Mutating a minibinder against pectinesterase inhibitor 12

The target is pectinesterase inhibitor 12 from Brassicaceae.

Target sequence: MKFLVSLVIFSLFLNGFATAQTLIQDSCKKAFAKDPQLSYDFCVNSLTQDPQSKAATTLESLVLASTKTAAAKITNLKGIVAQDLKDQRYQDIVEDLKLCLGFYNDANDDLTTALANIKSRDYQGANINLSAALDVPGNCEDDFKEAKKTSPITNENSILFKTILIPLAFTNML

Starting binder sequence: SEEERFAFFLLRARVSPSRREFLSEGLGIDASDPAALRVDDPAYVRRAFERFLRAYPGARDPGEARRRYRREKLR

Folding the sequences together gives this model.
Amino acid sequence: MKFLVSLVIFSLFLNGFATAQTLIQDSCKKAFAKDPQLSYDFCVNSLTQDPQSKAATTLESLVLASTKTAAAKITNLKGIVAQDLKDQRYQDIVEDLKLCLGFYNDANDDLTTALANIKSRDYQGANINLSAALDVPGNCEDDFKEAKKTSPITNENSILFKTILIPLAFTNML
Amino acid sequence: SEEERFAFFLLRARVSPSRREFLSEGLGIDASDPAALRVDDPAYVRRAFERFLRAYPGARDPGEARRRYRREKLR
């Protein structure tokens, strides 16, 4: 009796884990099929590294978790820019760094609203806000290009774009 | 098309206060309320797009114009 109950409980945990892993892989596969700009490998790797995404059992909870991951990357990127603004090596791009910081603040607002949209099942609103946030890393990099300056945060902006694209693509599947 | 990209910018602005700020301060468009942005009215979109072209001549898209606006505001 006790041994059989333990096997059933263990099987339910394994099914839950397998379901969560299948959800990430299936969602990333469907998203890539609709938009090849989304990297399947990046999508799976990013979500499996995040405990909230690994625990997700529904697409909605996966969209919530991946949106929070994007917000955390913006917070980290704002910290990097704040540090760079104090660095004498970047005196000639202070204005460009400040512009990017303003766009990251915009993306914070966009993602905060997207989270609220998802929680209220307003997936159209979430899609629009996530799309607005998706423009931000490109706006920052385009400013450096237009100023003919080298961006010190190109890699971080590239990662941010790929990170925001995940929940955006998933909102089209809800 | 440029007008279609501008229409999409207007749609995003309905949910984005910072984009509405650009429409108001940079283009002189009434953006105090998201509902004032009549994105589903082709005549409204056309008039707003024509104002964009006059306010930011030579801009490739609304993103470039918004970056010019933000840079001027920093100064």

All structures and binding effects described here are computed predictions, not experimental findings.

The first mutant combines G63T and R75Y. Binder Gly63, in helix 4, only grazes target Asn139, while the binder's terminal Arg75 forms a salt bridge with target Glu95. Relative to the starting design, predicted binding deteriorates sharply, and the mutant cannot be placed reliably on the target. Tyrosine gives up a positive charge and threonine adds a branched side chain that helices tend to dislike, but either could be responsible. The starting design remains the current lead.

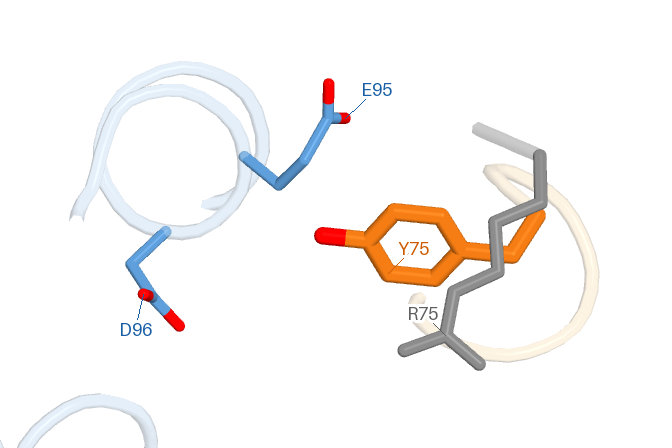
R75Y near target Glu95 and Asp96, with the old side chain in gray, the new one in orange and target residues in blue. Throughout, dashed lines are the polar contacts of just the one model drawn; the discussion ignores those that don't recur across predictions.

L11D changes a leucine in binder helix 1 that rests against target Ile128. Binding is predicted to suffer badly, and no dependable arrangement of the complex emerges. The likely reason is that a short, charged aspartate prefers water and cannot replace leucine against a hydrophobic neighbor.

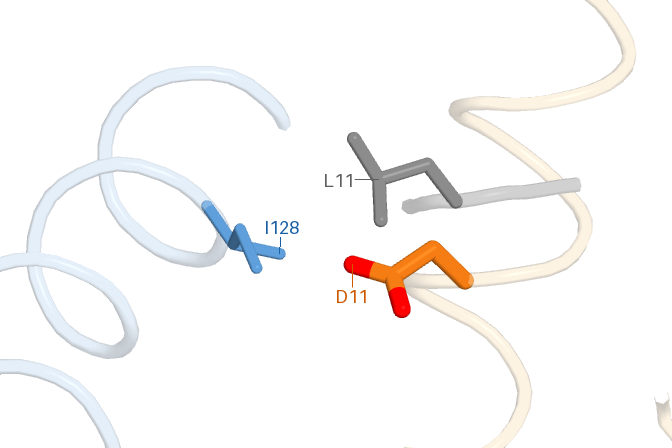
L11D beside target Ile128.

L74F alters a leucine in binder helix 4 that lies against target Lys98 and Leu99. The mutation appears highly detrimental to predicted binding, and the binder's placement becomes uncertain. Both side chains are hydrophobic, so shape is the more plausible problem: a rigid ring may not fit where leucine does.

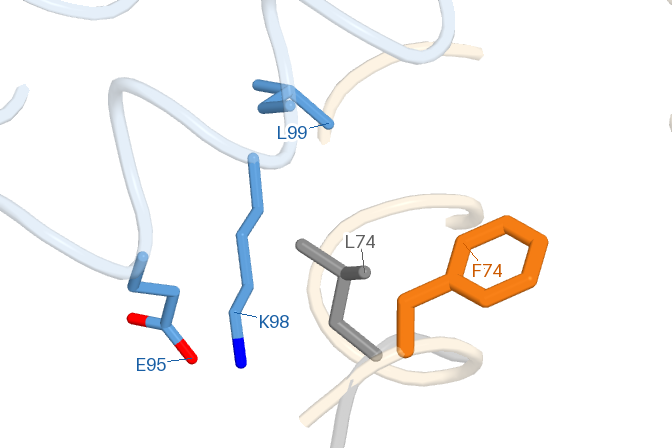
L74F overlaid on the earlier design's pose, with target Glu95, Lys98 and Leu99.

The next mutant pairs R19Q with R70P. Binder Arg19, in helix 2, forms salt bridges with target Asp110 and Asp135, and both touches target Ala132 and hydrogen-bonds to its backbone. Binder Arg70, in helix 4, lies on target Leu99 and Phe103 and pairs with Asp106. This mutant is predicted to engage the target far less strongly than the current lead, with no trustworthy pose. Lost charge could explain this, as could a proline disrupting the helix.

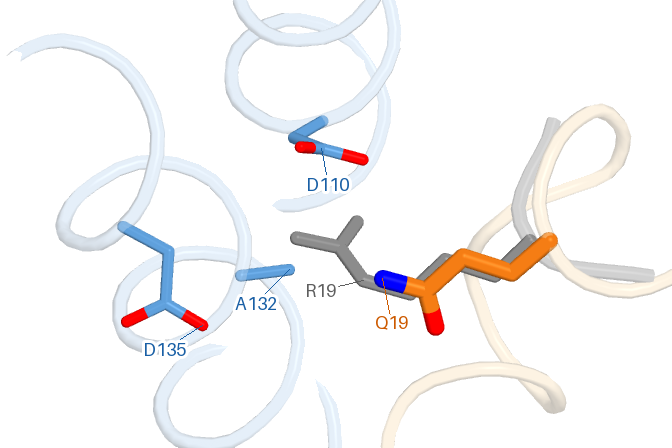
R19Q overlaid on the earlier design's pose, with target Asp110, Ala132 and Asp135.

L11K returns to the binder leucine that contacts target Ile128. Predicted binding is much lower, and the complex is again poorly defined. Since charges of either sign fare badly here, the position probably needs a nonpolar side chain.

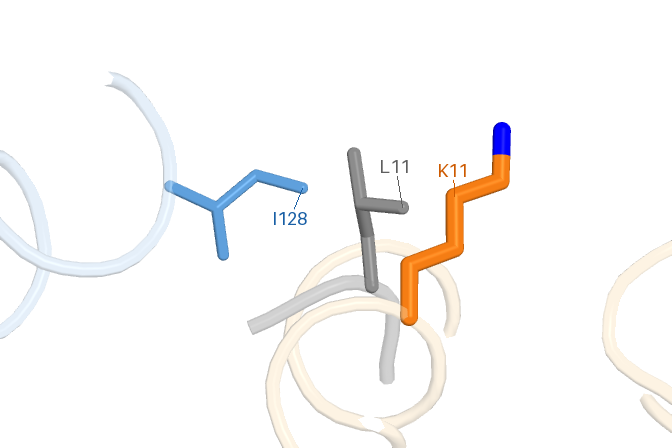
L11K beside target Ile128.

R12P and R19W come together. Binder Arg12, in helix 1, hydrogen-bonds to target Ser131 and pairs with Asp135, while binder Arg19 reaches target Asp110, Ala132 and Asp135. Compared with the current lead, modelled binding deteriorates. The binder shifts, with its Pro12 against target Thr113 and Asn129 and its Trp19 hydrogen-bonded to target Asp110. Binder Phe8 and Phe9 meet target Gln124 and Ile128, respectively, and binder Leu11 leaves Ile128. These new contacts apparently do not compensate for the lost arginine interactions, though proline may also distort helix 1.

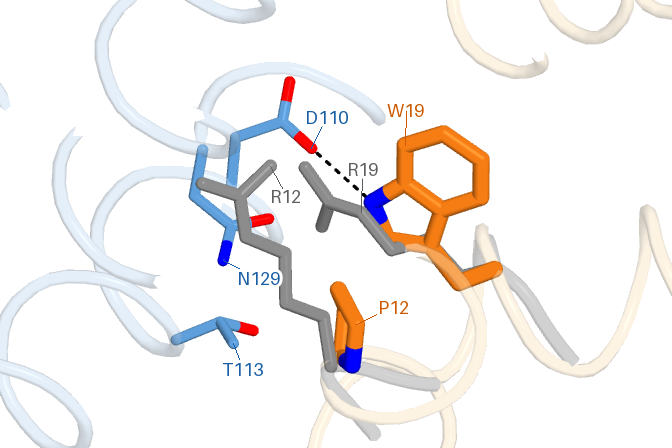
R12P and R19W with target Asp110, Thr113 and Asn129, the old binder overlaid on the new pose.

E64D shortens a glutamate in binder helix 4 that sits near the similarly charged target Glu146. Predicted binding suffers, and the pose becomes unreliable. Aspartate keeps the negative charge and is less favorable in a helix, so it may add a cost without relieving the repulsion.

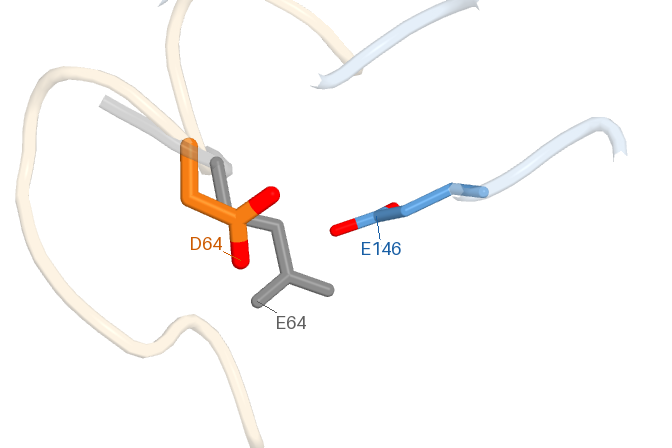
E64D near target Glu146.

R19L is combined with R71V. Binder Arg19 pairs with target Asp110 and Asp135, and binder Arg71, in helix 4, with target Glu95, Asp96 and Asp143. The combination appears very damaging to predicted binding and yields no credible pose. Hydrophobic side chains probably suit these acidic patches poorly, although the share due to each mutation is unknown.

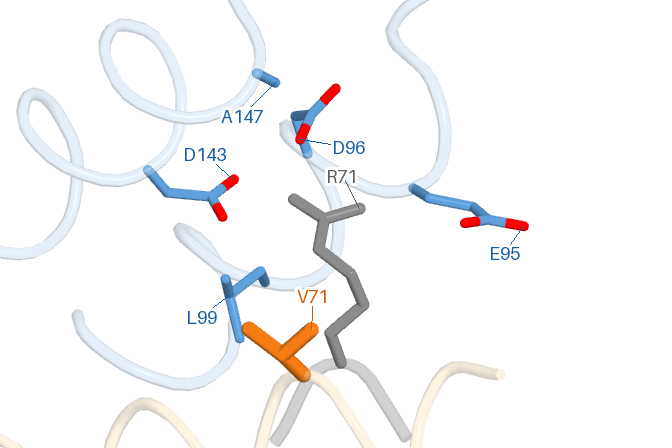
R71V with target Glu95, Asp96, Leu99, Asp143 and Ala147.

F8T and S18T change binder Phe8, which only brushes target Ser131, and binder Ser18, which hydrogen-bonds to target Asp106. The mutant is expected to bind much less strongly than the current lead, and its position on the target is unresolved. Threonine retains serine's hydroxyl, so the contacts offer no clear explanation. Its branching could be awkward in either helix.

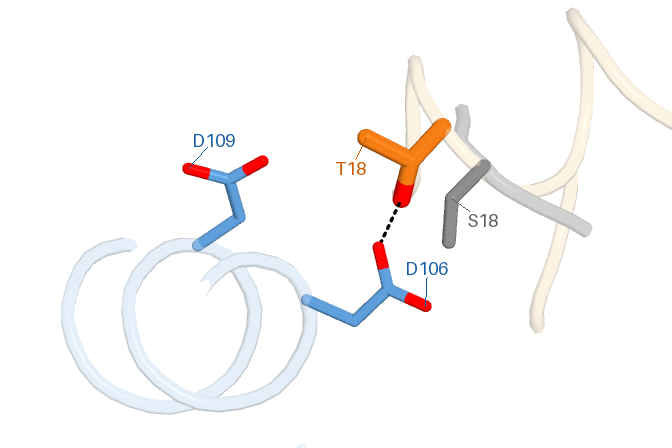
S18T near target Asp106 and Asp109.

E64Q replaces the binder glutamate near target Glu146 with an amide of similar size. Predicted binding is higher. Binder Gln64 now rests against Glu146, although binder Arg19 loses its salt bridge to target Asp110. Taken with the aspartate result, this suggests that the gain comes from removing the repulsive charge while keeping the side chain's reach. This mutant becomes the current lead.

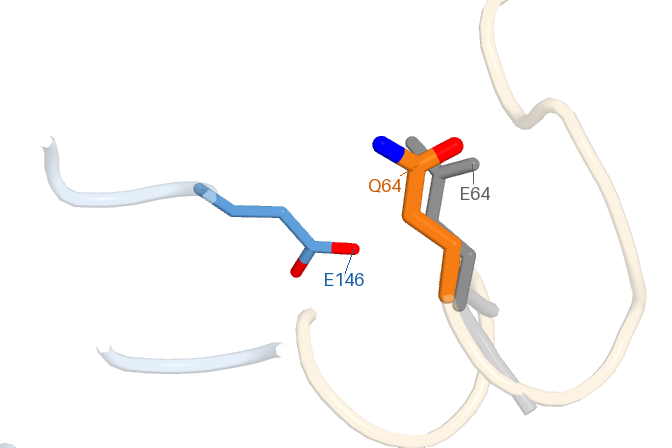
E64Q beside target Glu146.

V15S changes a valine in binder helix 1 that touches target Ile128 and Asn129. Relative to the current lead, predicted binding is essentially unchanged. Binder Ser15 hydrogen-bonds to Asn129, binder Arg19 swaps target Asp135 for Asp110, and binder Gln64 leaves target Glu146. Binder Arg71 also gains contact with target Glu95 and Leu99. The gains and losses seem to balance, and the mutation is not carried forward.

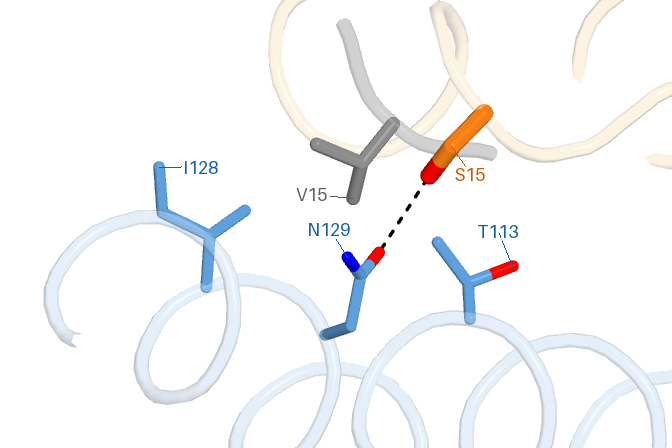
V15S with target Thr113, Ile128 and Asn129.

R70S and R71Y replace adjacent binder arginines, the former paired with target Asp106 and the latter with target Glu95, Asp96 and Asp143. Modelled binding suffers severely, with no reliable placement. Neither replacement can form a salt bridge, so helix 4 probably loses much of its attraction to this acidic surface, though the effects cannot be separated.

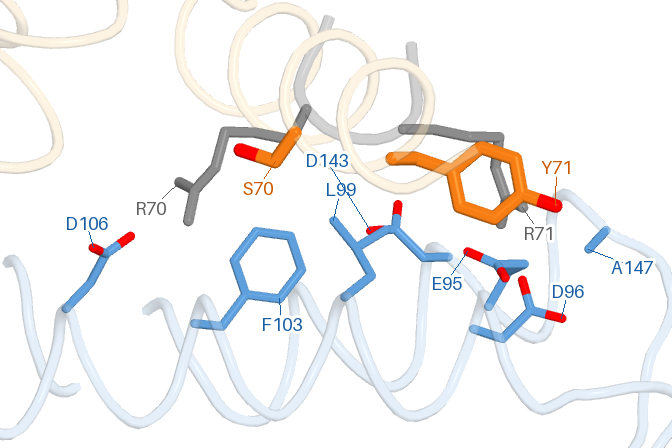
R70S and R71Y with target residues including Glu95, Asp96, Phe103, Asp106 and Asp143.

F8L and G63R alter binder residues that have only glancing contacts, Phe8 with target Ser131 and Gly63 with target Asn139. The pair appears beneficial to predicted binding. Binder Leu8 makes no lasting contact, but binder Arg63 lies along target Asp135 and Asn139, forms salt bridges with Asp135 and Asp142, and hydrogen-bonds to the backbone of Gly138. Binder Gln64 also gains a hydrogen bond to target Glu146. A long, positive side chain reaching these aspartates is a plausible source of the gain, although F8L may contribute. Both mutations join the current lead.

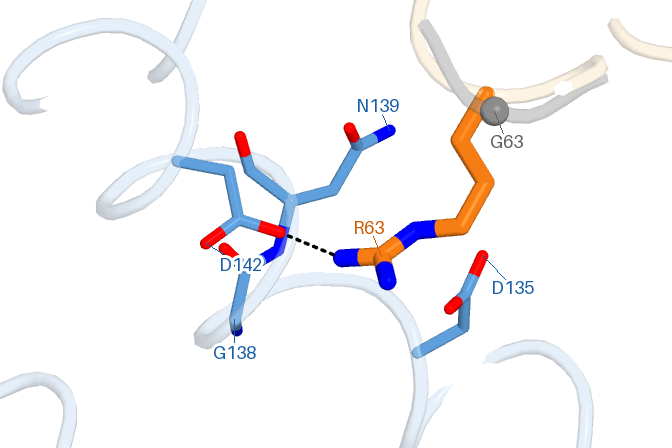
G63R with target Asp135, Gly138, Asn139 and Asp142.

G58E and R68K change a binder loop glycine and a helix 4 arginine, neither in regular contact with the target. The mutant is predicted to engage far less strongly than the current lead. The new side chains make no lasting contact either, yet binder Arg12 loses its hydrogen bonds to target Ser131 and its packing against Asp135, while binder Arg19 regains target Asp110. Direct contacts at the mutated sites cannot explain the drop. The loop may need glycine's flexibility, or the added negative charge may be unwelcome.

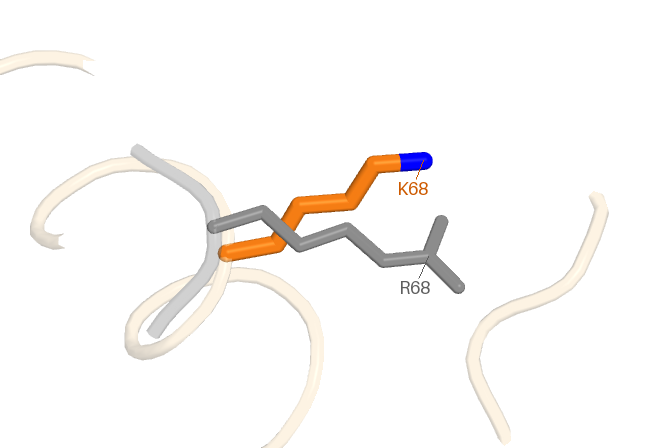
R68K, with no target residue near enough to be drawn.

R66H and Y69F both fall in binder helix 4, where Arg66 lies on target Phe103 and pairs with Asp106, and Tyr69 has no persistent target contact. Predicted binding is higher. Binder His66 only skims Phe103, and binder Phe69 stays off the target. Binder Arg63 loses its hydrogen bond to target Gly138, and binder Arg70 its contact with target Leu99. The contacts do not explain the gain, which might reflect better packing within the binder. Both mutations are carried into the current lead.

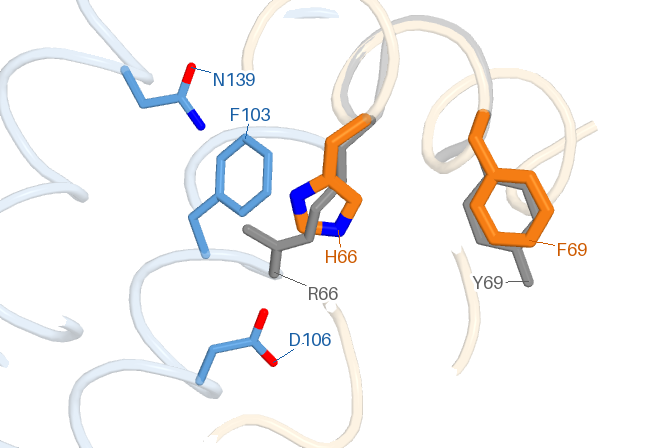
R66H and Y69F with target Phe103, Asp106 and Asn139.

R67A is paired with R70H. Binder Arg67 lies among target Leu99, Phe103, Asn139, Asp142 and Asp143, hydrogen-bonding to Asn139 and pairing with Glu146. Binder Arg70 touches target Phe103 and pairs with Asp106. Against the current lead, predicted binding deteriorates greatly. The binder adopts a different pose, with its Ala67 at target Asp106 and its His70 against target Ile128 and Ala132. Together, the arginines probably hold helix 4 in place through both packing and charge.

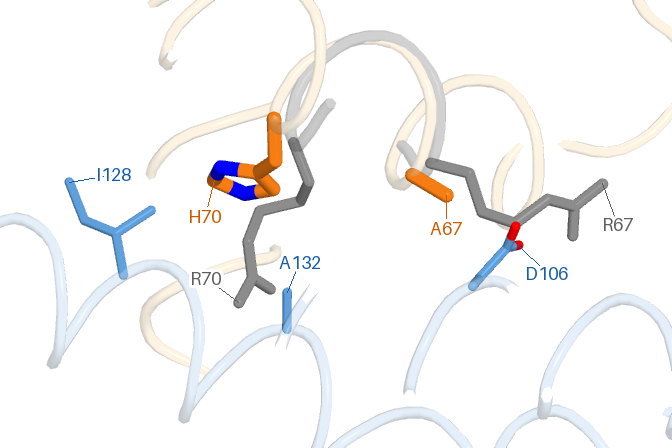
R67A and R70H with target Asp106, Ile128 and Ala132, the old binder overlaid on the new pose.

L74A trims the binder leucine that lies against target Lys98 and Leu99. Predicted binding is largely unaffected. Binder Ala74 makes no lasting contact, and binder Arg71 and Arg75 both lose their salt bridges to target Glu95. Considered alongside L74F, this suggests that the position tolerates less bulk more readily than more, and that the Glu95 contacts are dispensable here. The current lead keeps its leucine.

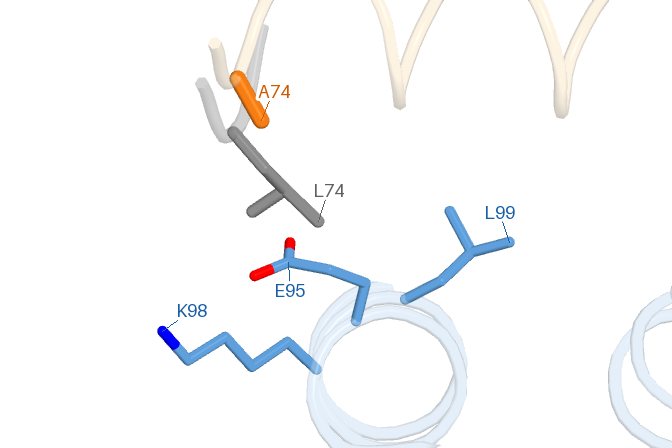
L74A with target Glu95, Lys98 and Leu99.

R63Q comes with K73R. Binder Arg63 touches target Asn139 and pairs with Asp135 and Asp142, while binder Lys73 has no regular target contact. The combination appears detrimental to predicted binding. Binder Gln63 touches and hydrogen-bonds to Asp135 but cannot form salt bridges, and binder Arg73 stays off the target. Losing the charge at position 63 is the likelier cause, though K73R is not ruled out. Neither mutation is kept.

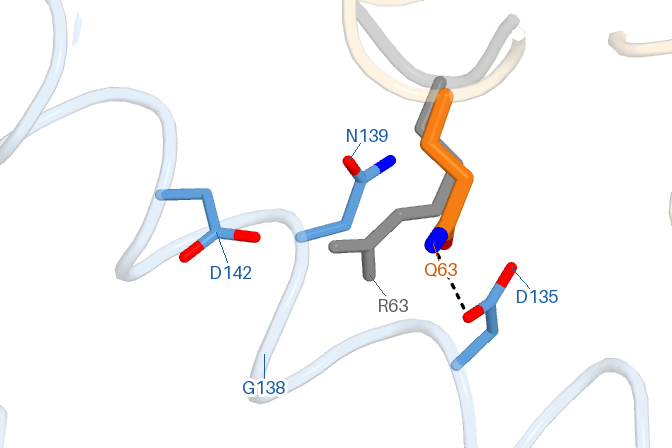
R63Q with target Asp135, Gly138, Asn139 and Asp142.

The best design overall carries F8L, G63R, E64Q, R66H and Y69F. It is predicted to bind far better than the starting design, and its interface is modelled with confidence.

Final binder sequence: SEEERFALFLLRARVSPSRREFLSEGLGIDASDPAALRVDDPAYVRRAFERFLRAYPGARDPRQAHRRFRREKLR

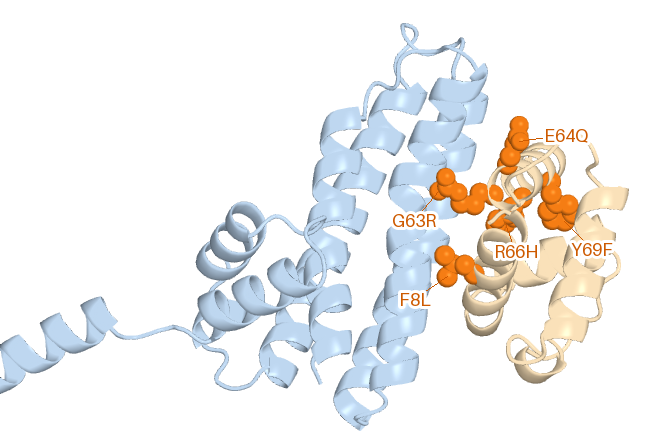
The whole final complex, with the target in pale blue, the binder in pale orange and side chains that differ from the start as orange spheres.

The predictions favor a binder that meets this acidic, helical surface with long, positive side chains. Binder Arg12, Arg19 and Arg63 converge on target Asp135, with Arg63 also reaching Asp142. Binder Arg67 pairs with target Glu146, Arg70 with Asp106, and Arg71 with Glu95, Asp96 and Asp143. These arginines are tested only in double mutants, so the evidence is stronger for the group than for any member, and the arginine at 66 can be spared, at least alongside Y69F.

The clearest individual preferences on the binder are a nonpolar residue at 11, against target Ile128, and neutral glutamine at 64, beside target Glu146. Binder position 15 accepts valine or serine, and 74 accepts leucine or alanine. The predictions argue against a charge at 11, an acid at 64 and a bulky ring at 74. More tentatively, they favor keeping binder Ser18 for its hydrogen bond to target Asp106, keeping proline out of the helices, and preserving binder Gly58 and Arg68, whose joint replacement is costly even though neither steadily touches the target.